# Nanobody variants against a ribonuclease P protein

The nanobody covers a stretch of β-sheet, with adjoining helices and loops, on the ribonuclease P protein component from Cytophagaceae. This surface mixes hydrophobic side chains and accessible backbone with charged groups, many of them basic.

Target sequence: MDQRLRKTERLKSKKVIDQLFARNGKDILALFSYPLKVNALAGASTALPQVMVSVSKRNFKRAVDRNLLKRRLREAYRLHKEILLTNDQWPASIAIVYVAKDILPFADIEKKMKFMLKQLGKASNSASASITREE

Starting nanobody: QVQLQESGGGLVQPGGSLRLSCAASGFTLSDYGQYWVRQAPEKGLEWVSTISISSTWTLYKESVKGRFTVSRDNAKNTLYLQMNSLKPEDAAQYYCATFLLDEDGNYEDYRGQGTQVTVSS

The predicted pose of the binder on its target:
């Protein structure tokens, strides 16, 4: 599997980014595994995913710290994206957010990135998950 | 004021079933995605299941897939977790969570007080 993170894999569209972070009619999955949170466009795609990484300005005031963490997030994704891409389908757009207040070691970030990528490839469209089916 | 209230926990035998509820007030659950997390003693929060904003797409931790079902009733503003074939390793405090993330990585994380699930023979 090509482990490069190419420009076409980087999510840059402001419209799509706004959709991933806003309630504007798009169906979003949200996942959590400390230190990561993920929003992903729910659905099924076989095209190369578009991915953005983000680090809270509220938690990290210094740009150098945010840039370090963004590099670690991108590296962890680049090294392990095949976990997601060997599934039959996956979300077309993914936002990966670092939510810890401390700069954690790469190994901790990498472990949870692998976990998140494994889960994102296993999302299923299930009418049985409909709210009206509960009773 | 934004609140989430979990309920439906209790003591069951292995193989038993429970249905957890998470009632929301002060906001509309269907504007967000939700997830269930759990915490056993001396352990960190462990993600269990996620439901998409439309409730059409779901994800499950592998060890609960096929046994747990997440769902949401928008009319009651309530999230559910149906837990079947319960095992001792499922014993934990269960929390529902909803959150917003912005593109700068800031977030609001709403989580209730939790409801205890105990599995013992």

Every effect reported here is judged from a computed model of the interface, so neither structures nor outcomes are measurements. Residues are numbered sequentially along each chain, without an antibody numbering scheme. Each step makes one or two swaps in the parent sequence, the best nanobody so far, and is compared with it.

## 1. F99->Y and Y107->Q

Q: What happens when CDR3 takes both F99->Y and Y107->Q?

A: Predicted affinity decreases sharply. In the parent sequence, F99 lies against target A30 and K37, while Y107 touches target V99 and hydrogen-bonds through its backbone to target R58. One swap adds a hydroxyl and the other removes a ring, but the variant cannot be placed reliably, and their effects cannot be separated.

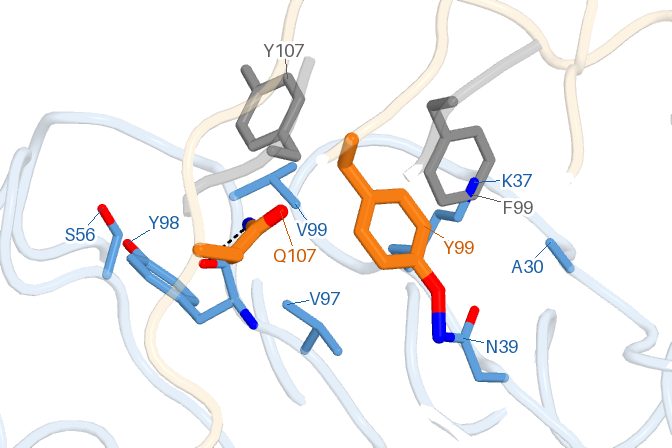
F99->Y and Y107->Q, with old side chains in gray, new ones in orange, and target residues including A30, K37 and V99 in blue. Here and below, any dashes link polar atoms that lie close in one sampled model; the text goes by what most predictions agree on, which may be fewer bonds.

## 2. L59->F

Q: How does L59->F in CDR2 fare?

A: The calculation strongly disfavors it. The leucine sits between target strand residues L29 and L31 and target helix residues K122 and A123. No dependable pose emerges with phenylalanine, whose larger, rigid ring may not fit that space.

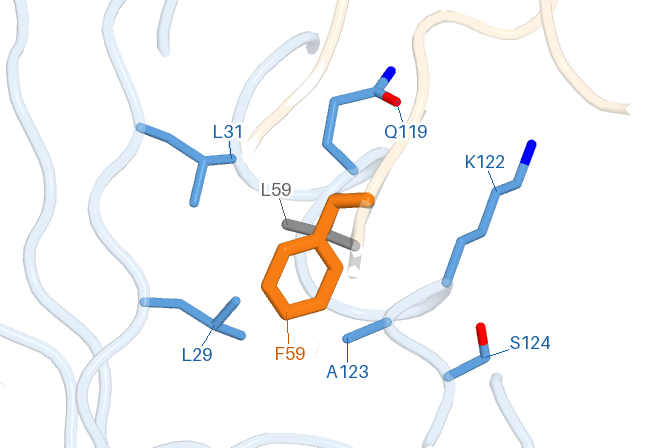
L59->F overlaid on the parent pose, near target L29, L31, K122 and A123.

## 3. W57->M

Q: What does W57->M do in CDR2?

A: The variant is predicted to bind much more weakly. Tryptophan spreads across target L29, A42, G43, A123, S124 and N125. Methionine is also hydrophobic but probably too narrow to cover this patch, although its own placement is uncertain.

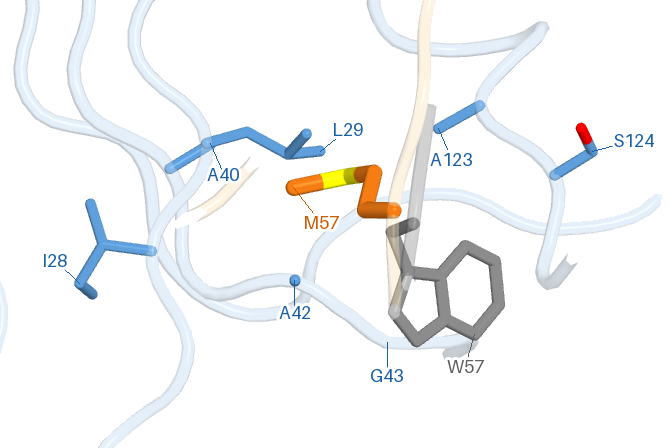
W57->M overlaid on the parent pose, near target L29, A42, G43 and S124.

## 4. T50->Y

Q: What follows from T50->Y at the start of CDR2?

A: The modelled interaction gets far weaker. Threonine rests against target A30 and hydrogen-bonds to its backbone. The variant has no clear binding pose, plausibly because tyrosine is too long for so close an approach to the strand.

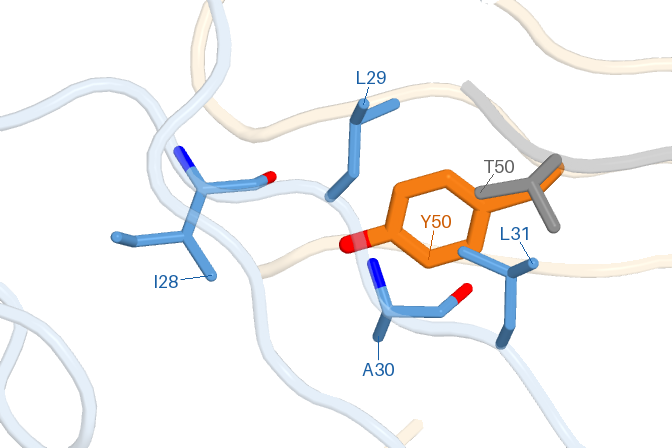
T50->Y overlaid on the parent pose, beside target I28 through L31.

## 5. E103->K

Q: How does the charge reversal E103->K in CDR3 turn out?

A: Predicted affinity increases, and the swap enters the parent sequence. Both residues touch target F21 and make a backbone hydrogen bond to target S54. Glutamate, however, holds a negative charge close to target D18. Lysine removes that like-charge pairing, so relief of repulsion is the likely benefit.

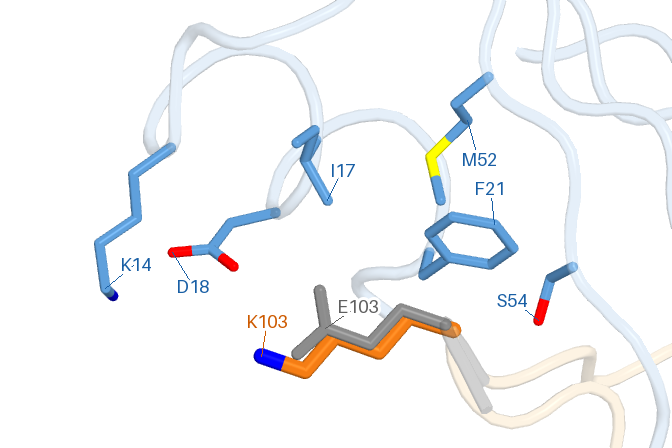
E103->K with target D18, F21 and S54.

## 6. T58->W

Q: What is the effect of enlarging a CDR2 side chain with T58->W?

A: Predicted affinity is essentially unchanged, so threonine stays. The backbone hydrogen bond with target S124 persists, and tryptophan adds contact with target S124, N125, S126 and A129. Extra contact near the end of the target chain apparently offers little.

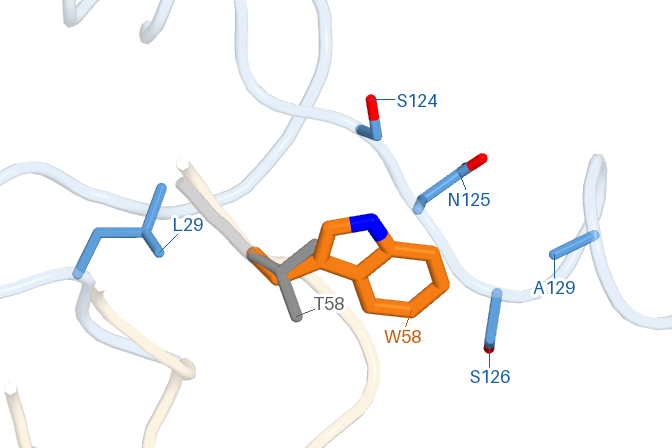
T58->W with target S124, N125, S126 and A129.

## 7. W57->T

Q: Does W57->T in CDR2 alter the prediction?

A: Yes, the nanobody is predicted to bind far more weakly. Threonine touches target L29, A123 and A127 but gives up tryptophan's reach to target A42 through A44, S124 and N125. Binder T56 and T58 also lose their backbone hydrogen bonds with target S126 and S124. A broad ring seems better suited to spanning this patch.

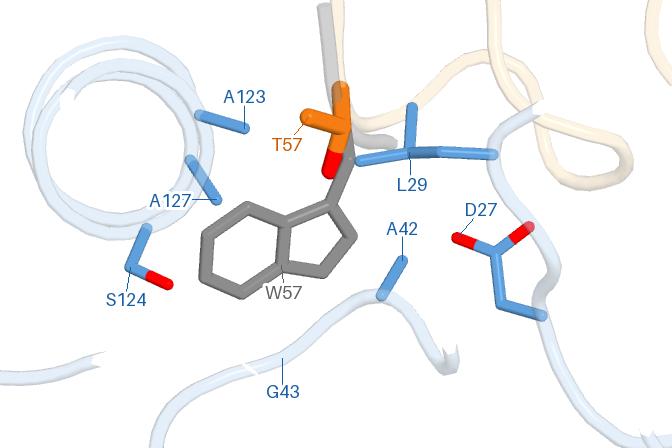
W57->T with target L29, A42, G43, A123 and A127.

## 8. Y107->L

Q: How does the calculation treat Y107->L in CDR3?

A: It is heavily disfavored. Tyrosine lies against target K37 and V99, with its backbone bonded to target R58. Leucine retains only the K37 contact, and binder N106 no longer touches target R58. The ring may help hold this part of CDR3 against the target.

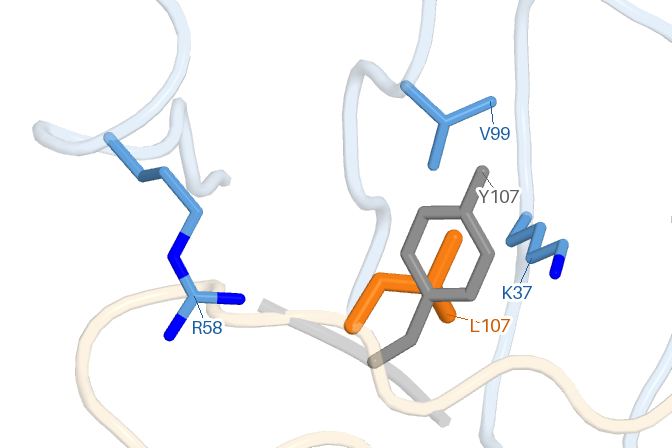
Y107->L with target K37, R58 and V99.

## 9. Q34->S

Q: What comes of Q34->S in CDR1?

A: The modelled interaction gets stronger, and serine is carried forward. Neither residue makes a lasting contact with the target, so the contacts do not explain the gain. An indirect effect within the nanobody is possible.

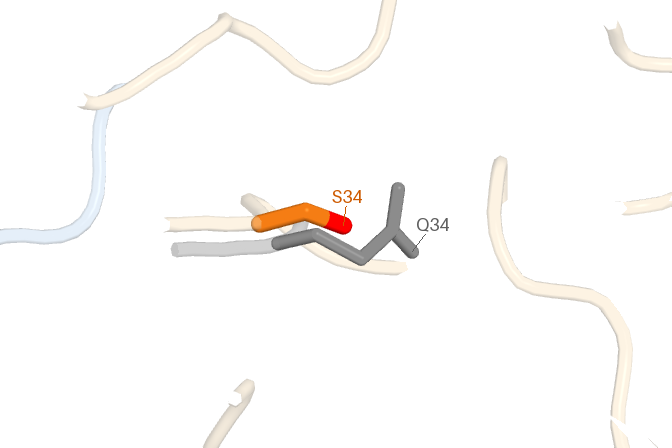
Q34->S, with no target residue near enough to be drawn.

## 10. Y107->L with S34

Q: With S34 in the parent sequence, what does Y107->L do?

A: Predicted affinity again decreases steeply. Leucine still touches target K37 but loses tyrosine's packing and hydrogen bond with target V99, along with the backbone bond to target R58. Binder L101 also parts from target V97, and binder G105 from target S54. Both ring and hydroxyl may contribute here.

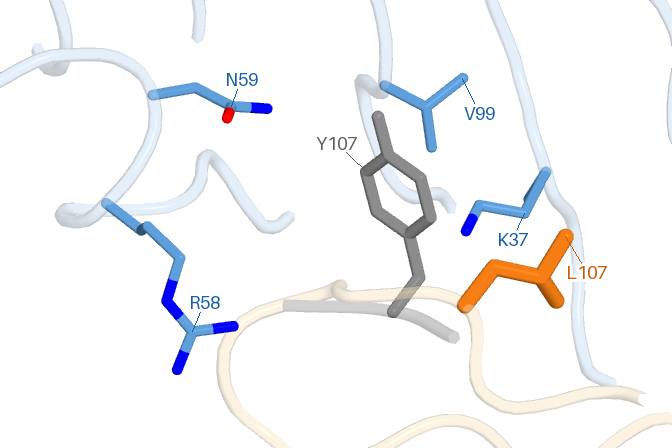
Y107->L with target K37, R58, N59 and V99.

## 11. S55->G and W57->Y

Q: How do S55->G and W57->Y fare together in CDR2?

A: The pair is favored by the calculation, and both swaps join the parent sequence. Serine only grazes target S126, and glycine has no regular partner. Tyrosine covers less than tryptophan but still spans target A42, G43 and S124.

Elsewhere, binder V37 gains contact with target F32, binder F99 leaves target A30, and binder T56 and T58 lose their backbone-to-backbone bonds with the target. Glycine may ease the turn while tyrosine preserves an aromatic face, but neither swap can be credited alone.

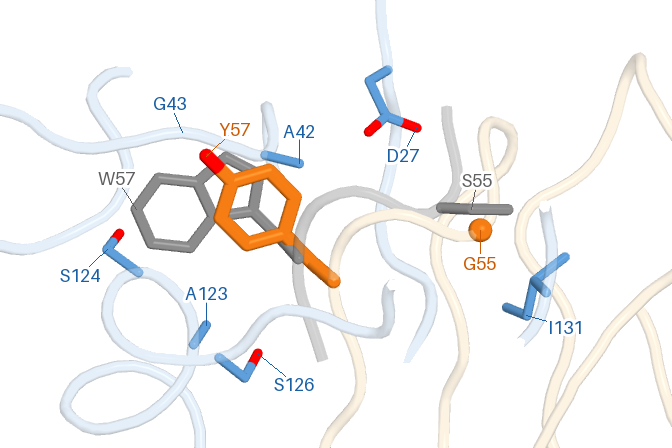
S55->G and W57->Y with target A42, G43, S124 and S126.

## 12. F99->L

Q: What results from F99->L in CDR3?

A: The modelled interaction becomes much weaker. Phenylalanine now lies over target K37, V38, N39 and V97, whereas leucine meets target A30 and K37. Although some contacts appear elsewhere, binder L101 loses its backbone bond to target N39 and binder Y107 leaves target V97. A flat ring probably suits this sheet better than a branched chain.

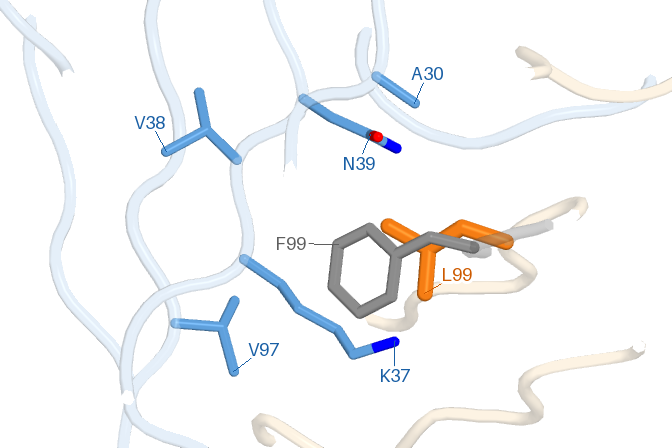
F99->L with target A30, K37, V38, N39 and V97.

## 13. Y35->R

Q: Where does Y35->R in CDR1 leave the design?

A: It is predicted to bind much more weakly. Tyrosine nestles against target A30 and F32, both nonpolar. The variant's pose is unresolved, but a positive charge would plausibly be unwelcome on this patch, with target K37 nearby.

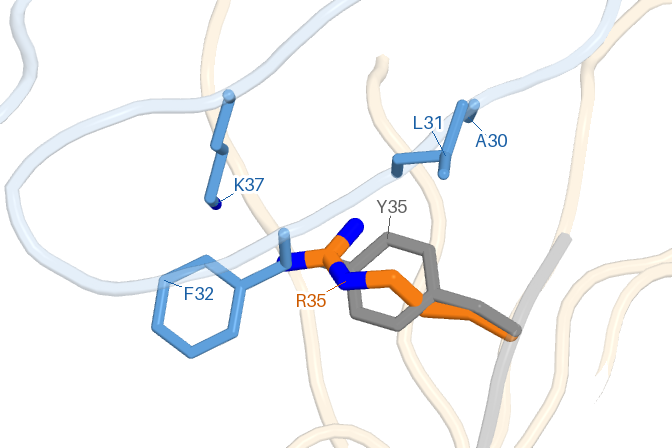
Y35->R overlaid on the parent pose, near target A30, F32 and K37.

## 14. L59->Y and L101->E

Q: What about L59->Y in CDR2 combined with L101->E in CDR3?

A: There is a large decrease in predicted affinity. Binder L59 fits against target L31, K122 and A123, and binder L101 against the hydrophobic target residues F21, M52 and V97. The variant yields no trustworthy arrangement. Crowding by tyrosine, burial of glutamate's charge, or both could be responsible.

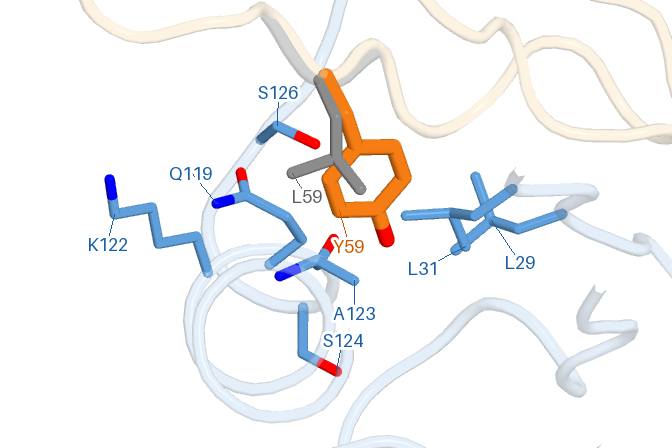
L59->Y overlaid on the parent pose, near target L31, K122 and A123.

## 15. T50->I

Q: How does T50->I in CDR2 compare with the parent sequence?

A: It is strongly disfavored by the calculation. Threonine touches target L29 and bonds to the backbone of target A30, while isoleucine meets target L31 instead. The nanobody shifts, and its Y35, L45 and Y57 lose contacts. Together with step 4, this suggests a need for a small side chain with a hydroxyl.

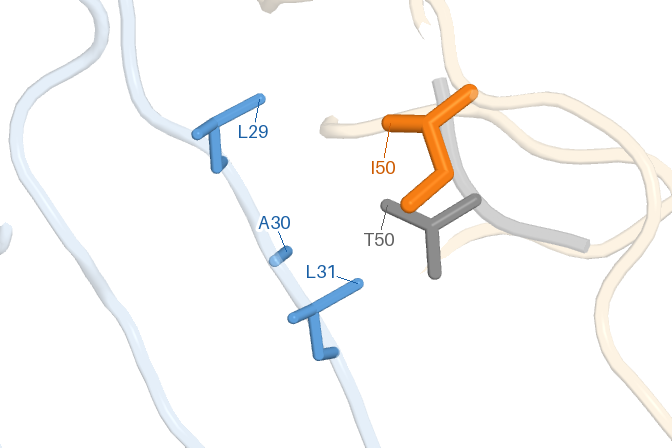
T50->I with target L29, A30 and L31.

## 16. G55->E

Q: What changes when CDR2 takes G55->E?

A: The modelled interaction gets far weaker. Neither residue touches the target consistently, yet the pose moves. Despite some new contacts, binder F99, L101 and Y107 lose their links to target V38, N39 and V97, respectively. The cause appears indirect, perhaps a loop shape that accommodates glycine or serine more readily than glutamate.

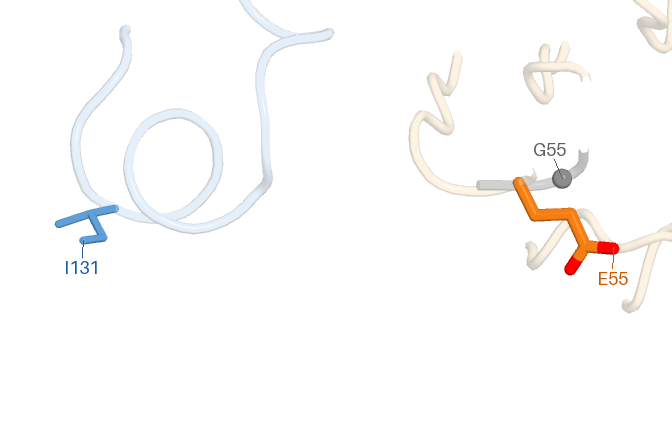
G55->E with target I131.

## 17. T50->Y and F99->Y

Q: What is the outcome of pairing T50->Y in CDR2 with F99->Y in CDR3?

A: The variant is predicted to bind far more weakly. In the parent sequence, T50 bonds to the backbone of target A30, and F99 covers target K37 through N39 and V97. The new contacts cannot be assigned with confidence. Given step 4, T50->Y could account for the loss, while F99->Y is never tested alone.

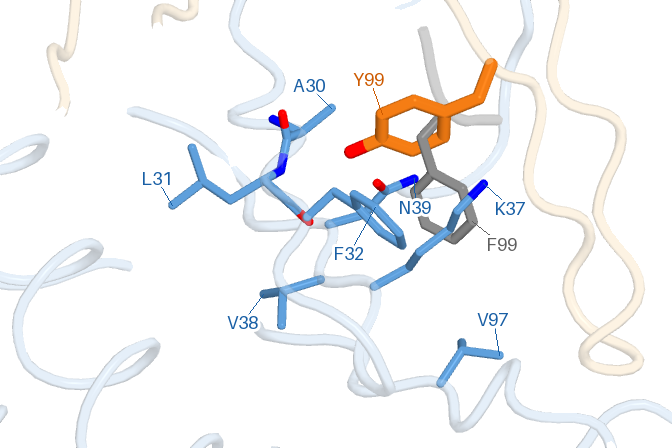
F99->Y overlaid on the parent pose, near target A30, K37, N39 and V97.

## What the predictions favor

The best design is the one from step 11. It carries Q34->S, S55->G, W57->Y and E103->K, and is predicted to bind much more tightly than the start, with a confidently modelled interface.

Final nanobody: QVQLQESGGGLVQPGGSLRLSCAASGFTLSDYGSYWVRQAPEKGLEWVSTISISGTYTLYKESVKGRFTVSRDNAKNTLYLQMNSLKPEDAAQYYCATFLLDKDGNYEDYRGQGTQVTVSS

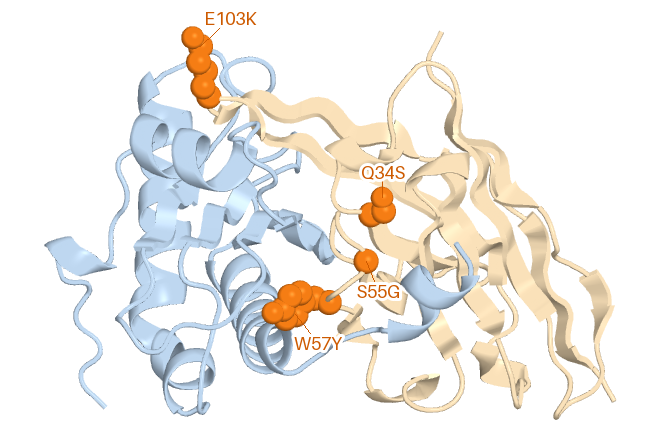
The whole final complex, with the target in pale blue, the binder in pale orange, and side chains that differ from the start as orange spheres.

The predictions favor aromatic binder side chains over the target's sheet and nearby loops: Y35 on target A30 and F32, F99 on target K37 through N39, Y107 on target V97 and V99, and a ring at 57 against target A42 and G43. Binder leucines occupy the space between strand and helix at 59 and the patch around target F21 at 101, while framework W47 meets target F115.

Polar contacts surround these. Binder T50 hydrogen-bonds to the target backbone, binder S52 through S54 engage target D27, and binder E62 and D109 form salt bridges with target K122 and K37. Of these binder positions, only 50 is varied.

The calculation also prefers small residues at binder 34 and 55, and lysine over glutamate at 103, near target D18. It disfavors extra bulk at 50 or 59, loss of the ring at 57, 99 or 107, arginine at 35 and glutamate at 55.